Designing a minibinder against a Pasteurellaceae RHS repeat domain-containing protein

How can a small helical protein cover a surface of strands and loops on which tyrosines, phenylalanines and leucines lie among charged side chains? Nonpolar groups generally benefit from burial, whereas polar groups need partners to replace the water they give up. That is the problem posed by this site on an RHS repeat domain-containing protein from Pasteurellaceae, whose sequence here may be a single domain. All structures and binding effects below are computed, and none has been checked by experiment.

Target sequence: MAAVIDPQGNKTAYQYRADGLLTVKTNAQGHRFQYHYDPAGRLVGLTNENHAAYRFVYDESDRVIWEKGFDDKLTQYEYDENGQLSKQTEYGISETISPPQPSIRETA

Starting binder, 75 residues: QRILFRRVDKERIARRAGSSSPRDIALALLRERRRQMGPEARRYSSSRLLQLFVIFLVDNGFDPSDGVGVFLANQ

A model of the two together, with the target as the first chain:
């Protein structure tokens, strides 16, 4: 575990996996942020101090194609043939559209 | 590898952005972080850069949802 103390004495603590990836940040108030990774070590999610989930989905070229925020707002990203972002689509919280996901039952 | 970022002055960054909107401040913070990395940013894959910037935003007290999309749109 590592920590940083600012000039006012506020301590932020960090926990890491053996491979160096950050797994938990705890602020001076004891609020914890958790970081989740896939087997390739890519960040796929966060869990905030209120236990809300944040998620990312990547394409085969390692680019984010879906993002779901802590409030469940969903954003889709599309790229052109040069790899540049060509479209960003934001969906409302009440919409029924879901991102493509790896099949959980097939990986279990 | 550990991911540690220098703290930035959010008020100075907000003045530089000319806005108090969370979206504009988050974008300004990401630009500052990219500047701090310098040429080393070119060594990172897309998902690794995203990881670094998300962790940086959270460390500075921002919801990443405003910053990530805006940053991607301006690349």
């Amino acid at each position: 575990m590592a920590a940083v103390i600012d000039p006012q004495g506020n301590k932020t603590a960090y926990q890491y996996r053996a491979d160096g990836l950050l797994t938990v940040k705890t602020n001076a108030q004891g609020h914890r942020f958790q970081y989740h990774y896939d087997p390739a070590g890519r960040l796929v999610g966060l869990t905030n101090e209120n236990h809300a989930a944040y998620r990312f989905v990547y394409d085969e070229s390692d680019r984010v194609i879906w993002e779901k925020g802590f409030d469940d707002k969903l954003t889709q990203y599309e790229y052109d043939e040069n790899g540049q972002l060509s479209k960003q689509t934001e969906y409302g919280i009440s919409e029924t559209i879901s991102p493509p996901q790896p099949s959980i039952r097939e990986t279990a | 590898q550990r991911i540690l970022f220098r703290r930035v002055d959010k008020e100075r960054i907000a003045r530089r952005a000319g806005s108090s909107s969370p979206r504009d401040i988050a974008l300004a913070l990401l630009r500052e972080r990219r500047r701090q990395m310098g040429p080393e940013a070119r060594r990172y894959s897309s998902s690794r850069l995203l990881q670094l910037f998300v962790i940086f935003l959270v460390d500075n007290g921002f919801d990443p949802s405003d910053g990530v999309g805006v940053f991607l749109a301006n690349q």

In the starting model, the binder's fourth and fifth helices lie against the target, and its N-terminal loop makes further contacts. Every edit is to the binder, and each variant is made from the running best and compared with it.

1. Binder Val68, in helix 5, packs against target Glu67. How does p.Val68Leu fare? Result: The variant is a better predicted binder and becomes the running best. Leu68 keeps the contact with Glu67 and also reaches target Tyr77. Elsewhere, binder Pro64 gains contact with target Phe70, while binder Ser45 and Ser47 give up some hydrogen bonding to target Asp62, and binder Val54 leaves target Phe56. The longer nonpolar side chain may help by covering an aromatic ring, though these other shifts leave the cause uncertain.

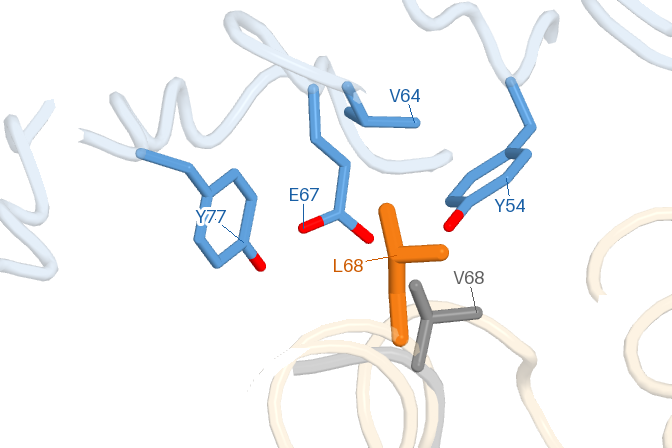
The p.Val68Leu edit beside target Tyr54, Val64, Glu67 and Tyr77, with the old side chain in gray, the new one in orange and target residues in blue. Each close-up shows one of several predicted models, with close polar atoms joined by dashes; only those that persist from model to model count as bonds in the text.

2. Binder Arg33, in helix 2, has no lasting contact with the target. What does p.Arg33Ala do? Result: The calculation favors it, and it is carried forward alongside Leu68. Ala33 makes no lasting contact either, but binder Leu4 now packs against target Tyr14, and binder Gln51 both touches and hydrogen-bonds to target Tyr37. Any benefit is presumably indirect, perhaps through how the binder's own helices settle.

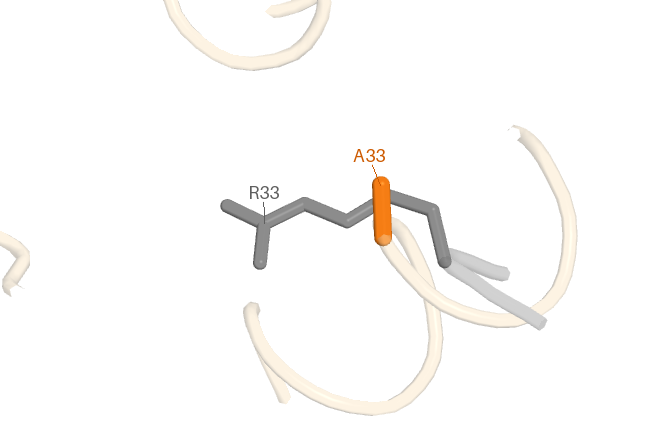
The p.Arg33Ala edit, with no target residue near enough to be drawn.

3. Binder Gln75, at the end of the C-terminal loop, only grazes target Gln84. What follows from p.Gln75Tyr? Result: This is a predicted loss, so Gln75 stays. The tyrosine finds no steady partner, although binder Ser46 gains a hydrogen bond to the backbone of target Asp62. An aromatic ring with nothing to cover has little to offer, but the contacts do not explain why it does harm.

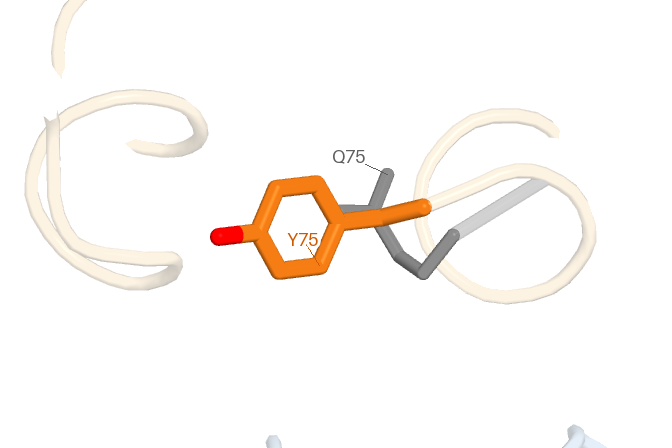
The p.Gln75Tyr edit, with no target residue within drawing range.

4. Binder Gln51, in helix 4, hydrogen-bonds to target Tyr37 and packs against both Tyr37 and Leu43. How does p.Gln51Tyr compare? Result: Predicted binding is about the same, and the running best keeps glutamine. Tyr51 lies against target Leu21, Leu22 and Tyr37, and hydrogen-bonds to the backbone of Leu22. Both side chains combine a packing surface with a polar tip, so one set of interactions plausibly substitutes for the other.

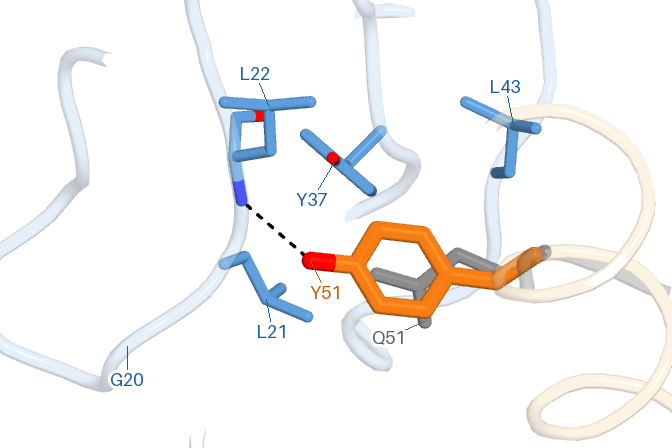
The p.Gln51Tyr edit with target Gly20, Leu21, Leu22, Tyr37 and Leu43.

5. Binder Asp59, in helix 4, forms a salt bridge with target Lys25, and both packs against and hydrogen-bonds to target Tyr14. What is the effect of p.Asp59Ile? Result: The variant is a far poorer predicted binder and is dropped. The model cannot place it on the target with confidence, so no new contacts can be described. Isoleucine has neither a charge to pair with lysine nor side-chain oxygens to accept a hydrogen bond, which suggests that these polar links help hold the binder in position.

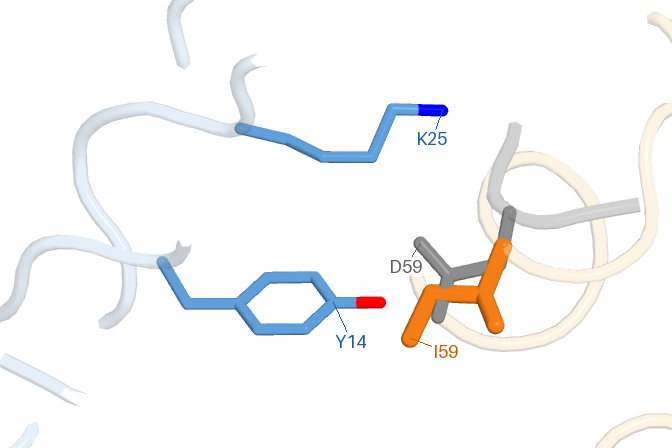
The p.Asp59Ile edit with target Tyr14 and Lys25.

6. Binder Leu72, in helix 5, rests on target Val64 and Tyr77. Does p.Leu72Thr change the prediction? Result: It comes out roughly level, and Leu72 is retained. Threonine keeps Tyr77 and exchanges Val64 for target Leu85. Binder Ser45, Ser46 and Ser65 gain hydrogen bonds, while Gln51 loses its bond to target Tyr37 and Leu68 leaves Tyr77. A smaller, partly polar residue seems acceptable here, possibly because it still meets the tyrosine ring.

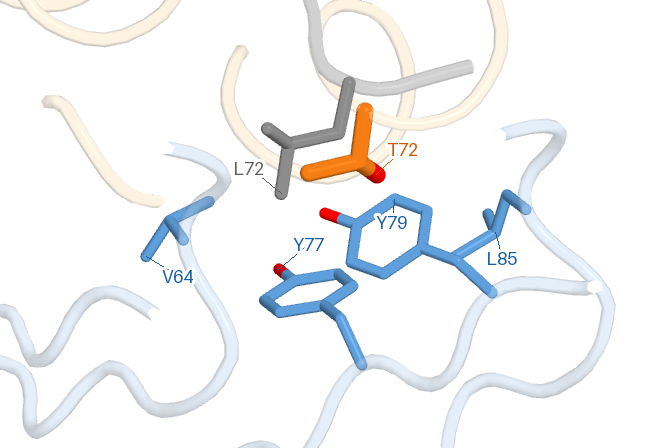
The p.Leu72Thr edit with target Val64, Tyr77, Tyr79 and Leu85.

7. Binder Pro64, at the start of helix 5, packs against target Tyr54 and Phe70. How does the calculation treat p.Pro64Gln? Result: The edit is strongly disfavored and is set aside. Gln64 touches Tyr54 but no longer Phe70. Binder Leu68 replaces Leu50 against target Phe56, Gln51 loses its hydrogen bond, and Ser65 gains a backbone hydrogen bond to Tyr54. Proline's compact ring suits aromatic faces and restrains the backbone at the start of a helix, and flexible glutamine probably does neither job as well.

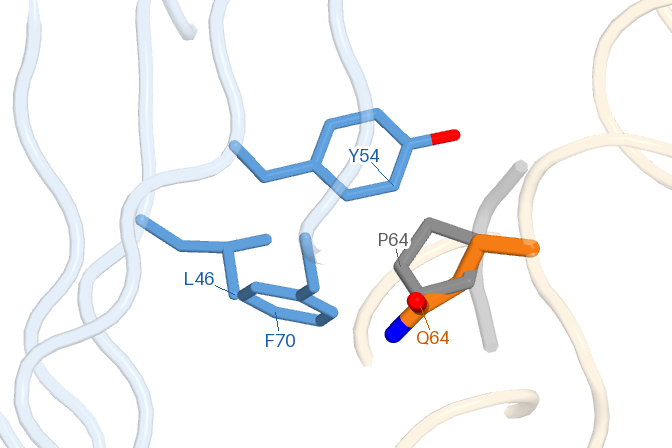
The p.Pro64Gln edit with target Leu46, Tyr54 and Phe70.

8. Binder Leu68 packs against target Glu67 and Tyr77. With Ala33 now present, what comes of restoring the original residue through p.Leu68Val? Result: There is no clear predicted change, and leucine stays. Val68 contacts target Phe56 and Glu67. Binder Ser65 engages target Tyr54, while Leu50 loses target Phe56 and Tyr58, and Gln51 loses its hydrogen bond. This qualifies variant 1: leucine's advantage may depend on the rest of the binder, and reaching Tyr77 from this position appears to be optional.

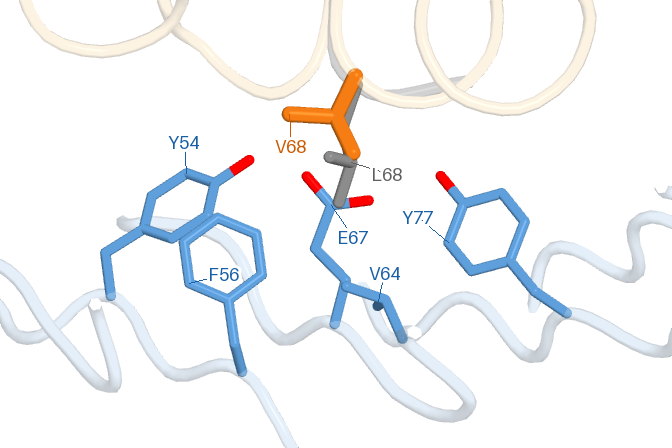
The p.Leu68Val edit with target Tyr54, Phe56, Val64, Glu67 and Tyr77.

9. Binder Ala73, in helix 5, lightly brushes target Leu85. Where does p.Ala73Gln leave the design? Result: Predicted binding is essentially unchanged, so alanine remains. Glutamine skims target Gln84 and Leu85 without settling against either. The position likely lies at the rim of the interface, where a longer polar side chain can stay in water.

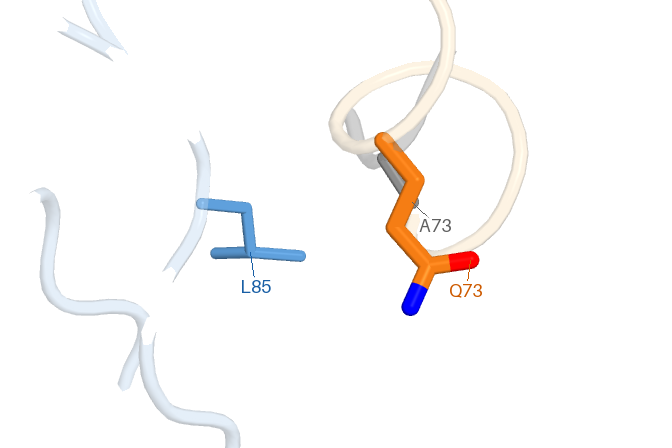
The p.Ala73Gln edit with target Leu85.

10. Binder Arg48 sits in helix 4 but makes no steady contact with the target. What happens with p.Arg48Leu? Result: The calculation has no real preference, and the edit is not kept. Leucine also finds no steady partner, so its nonpolar surface presumably goes unused. The hydrogen bond from binder Gln51 to target Tyr37 disappears again without evident cost, which suggests that it is dispensable.

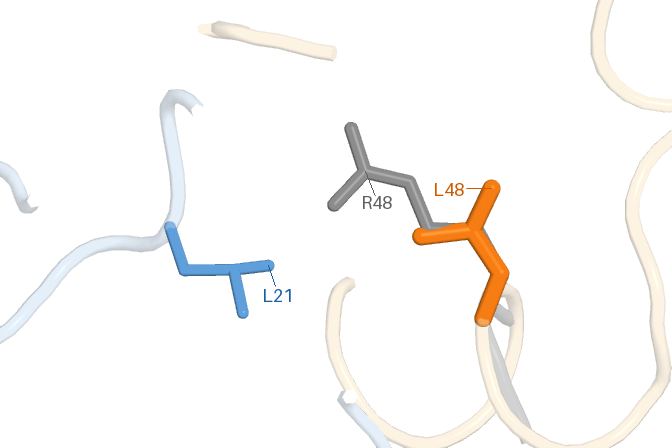
The p.Arg48Leu edit with target Leu21.

11. Binder Ser65, in helix 5, makes only glancing contact with target Tyr54 and Glu67. What does p.Ser65Phe bring? Result: A large predicted loss follows, and serine stays. The binder shifts on the target, with Phe65 merely brushing Tyr54. Binder Leu68 loses target Glu67 and Tyr77, and Leu4 loses target Tyr14, although Ser45 regains a hydrogen bond to target Asp62. The bulky ring probably cannot fit in the original arrangement, so a lightly touching residue need not have spare room around it.

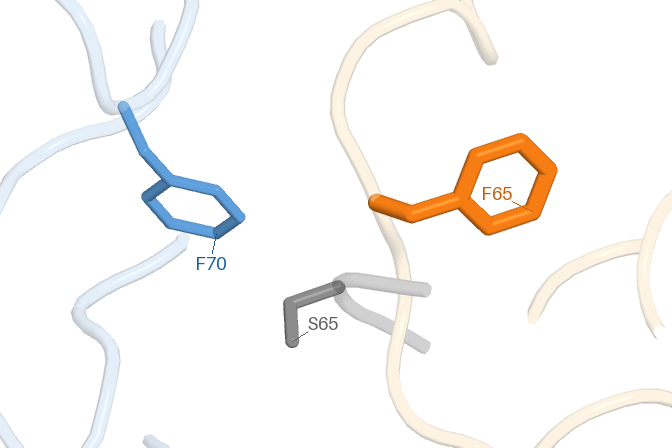
The p.Ser65Phe edit with target Phe70, the old binder overlaid on the new pose.

12. Binder Leu68 lies against target Glu67 and Tyr77. How does p.Leu68Glu perform? Result: It is a poorer predicted binder, leaving the running best as it was. Glu68 packs against target Phe56 and Glu67, bringing like charges close together, and binder Ser65 engages target Tyr54. Valine made similar contacts without a penalty in variant 8, so the likely cost is a carboxylate placed beside another acid and an aromatic ring.

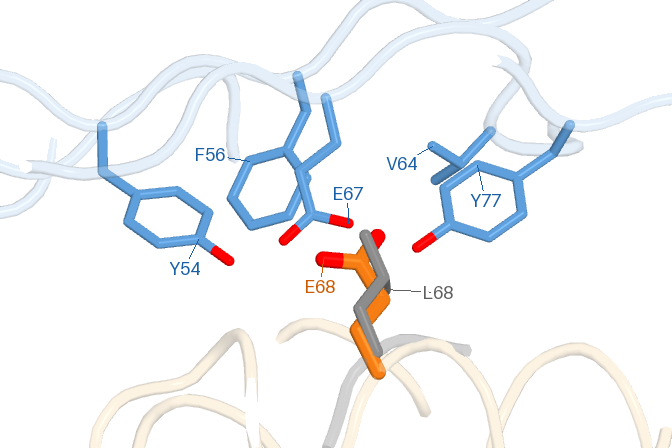
The p.Leu68Glu edit with target Tyr54, Phe56, Val64, Glu67 and Tyr77.

13. Binder Leu72 contacts target Val64 and Tyr77. What is the outcome of p.Leu72Val? Result: The two designs are predicted to bind about equally, and leucine is kept. Val72 packs against target Tyr77 and Leu85, just as the similarly shaped threonine did. The agreement suggests that threonine's hydroxyl matters little and that a short branched side chain suffices.

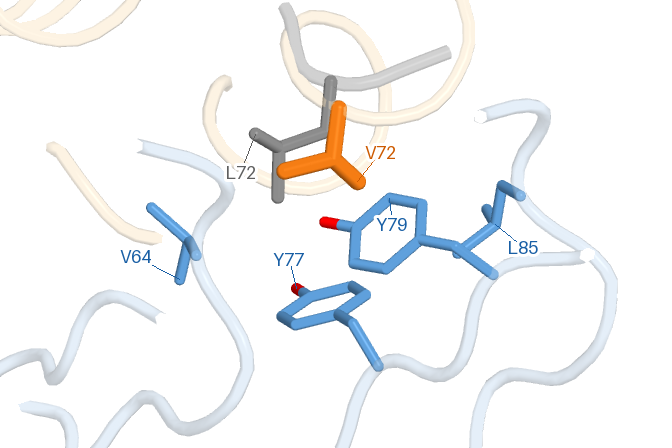
The p.Leu72Val edit with target Val64, Tyr77, Tyr79 and Leu85.

14. Starting again from binder Leu72 on target Val64 and Tyr77, how does p.Leu72Ile fare? Result: Neither a predicted gain nor a loss emerges, and the running best stands. Isoleucine keeps both partners and adds target Tyr79 and Leu85. Meanwhile, binder Leu68 moves from Tyr77 to target Phe56, which Leu50 leaves, and Ser65 engages target Tyr54. The wider contact may be offset by these rearrangements, or the position may simply be undemanding.

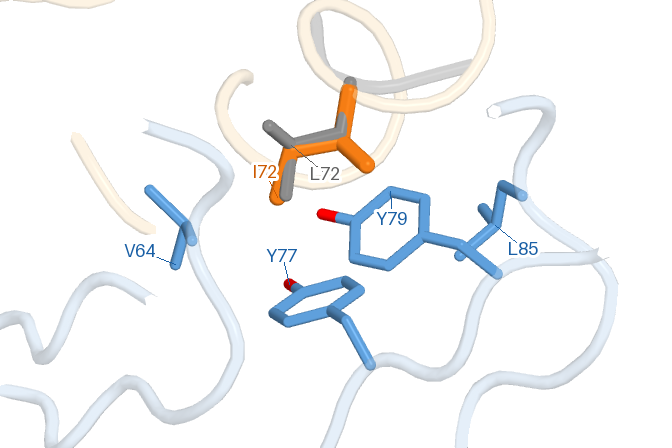
The p.Leu72Ile edit with target Val64, Tyr77, Tyr79 and Leu85.

15. Binder Gln75, the terminal residue, is in faint contact with target Gln84. What does p.Gln75Glu do? Result: The edit is about neutral in the calculation and is not adopted. Glutamate forms no lasting contact, so its charge probably stays in water. Because it also loses Gln84, losing that contact is unlikely to explain tyrosine's poorer showing in variant 3.

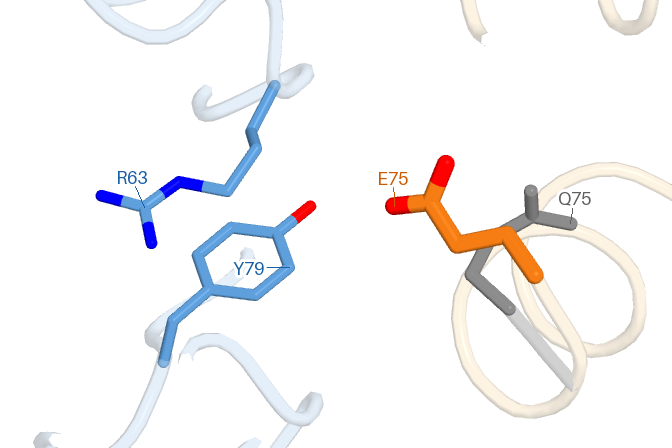
The p.Gln75Glu edit with target Arg63 and Tyr79.

16. Binder Pro64 rests against the rings of target Tyr54 and Phe70. What follows from p.Pro64Tyr? Result: The calculation heavily disfavors it, and proline remains. Tyr64 keeps both partners and adds target Leu46. Binder Leu68 moves from target Tyr77 to Phe56, and Leu50 loses Phe56, but the same exchange was harmless in variant 14. Since glutamine and tyrosine both do badly despite different contacts, proline's shape or backbone restraint is the likelier requirement.

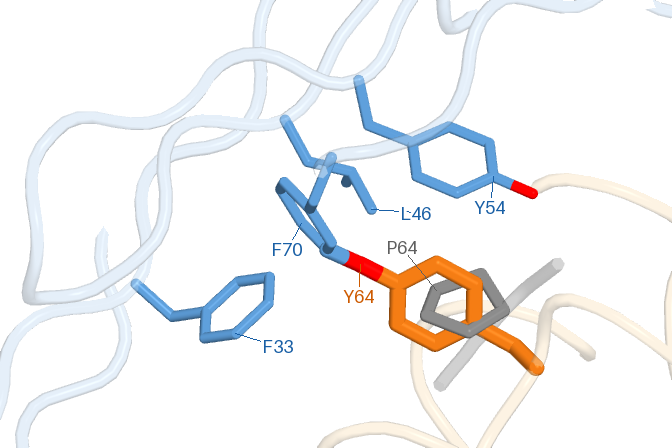
The p.Pro64Tyr edit with target Phe33, Leu46, Tyr54 and Phe70.

17. Binder Arg2, in the N-terminal loop, lies against target Tyr16. How does p.Arg2Lys compare? Result: Predicted binding holds about steady, and arginine is retained. Lysine packs against the same tyrosine. Both residues offer a long chain with a positive tip, and either appears to suit this ring.

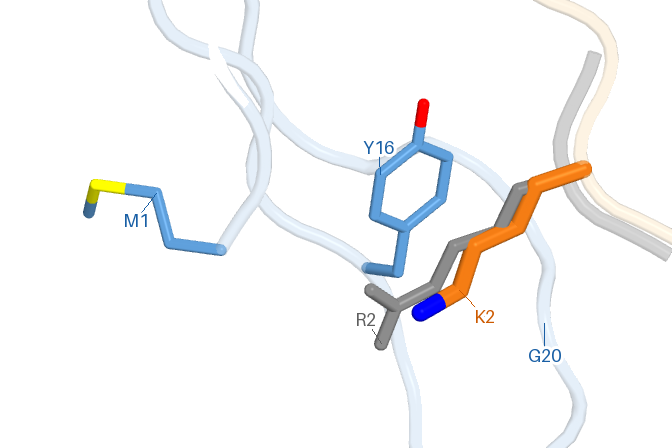
The p.Arg2Lys edit with target Met1, Tyr16 and Gly20.

The best design overall is p.Arg33Ala + p.Val68Leu. It is a far better predicted binder than the starting design, and its interface is modeled with confidence.

Final binder sequence: QRILFRRVDKERIARRAGSSSPRDIALALLREARRQMGPEARRYSSSRLLQLFVIFLVDNGFDPSDGLGVFLANQ

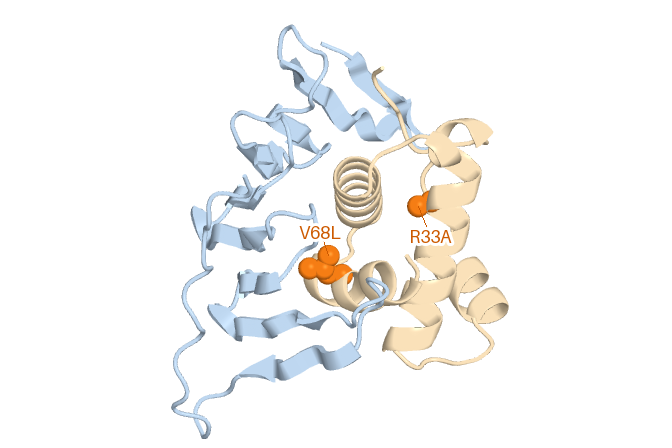
The whole final complex, with the target in pale blue, the binder in pale orange and the side chains that differ from the start as orange spheres.

What, then, does this target want from a binder? The predictions favor a nonpolar helix face held by well-placed polar groups. In helix 4, binder Leu50 covers target Phe56 and Tyr58, Val54 covers Leu43 and Leu46, Ile55 covers Leu22 and Tyr35, and Val58 covers Phe33. Binder Ser47 hydrogen-bonds to target Asp62, and binder Leu4 rests on target Val4 and Tyr14. These positions were never edited, so their importance is inferred from the modeled contacts alone.

Among the binder positions tested, the calculation most strongly favors aspartate at 59, paired with target Lys25 and Tyr14, proline at 64 against target Tyr54 and Phe70, and a small residue such as serine at 65. Position 68 suits leucine or valine, and 72 accepts leucine, isoleucine, valine or threonine against target Tyr77. Position 51 takes glutamine or tyrosine, and 2 takes arginine or lysine. Away from the interface, alanine is favored over arginine at 33.

The predictions argue against trading the acid at 59 for a nonpolar residue, replacing the proline at 64, adding a bulky ring at 65, placing a negative charge at 68 beside target Glu67, or ending the chain in tyrosine. Touching more of the target does not by itself bring a predicted gain.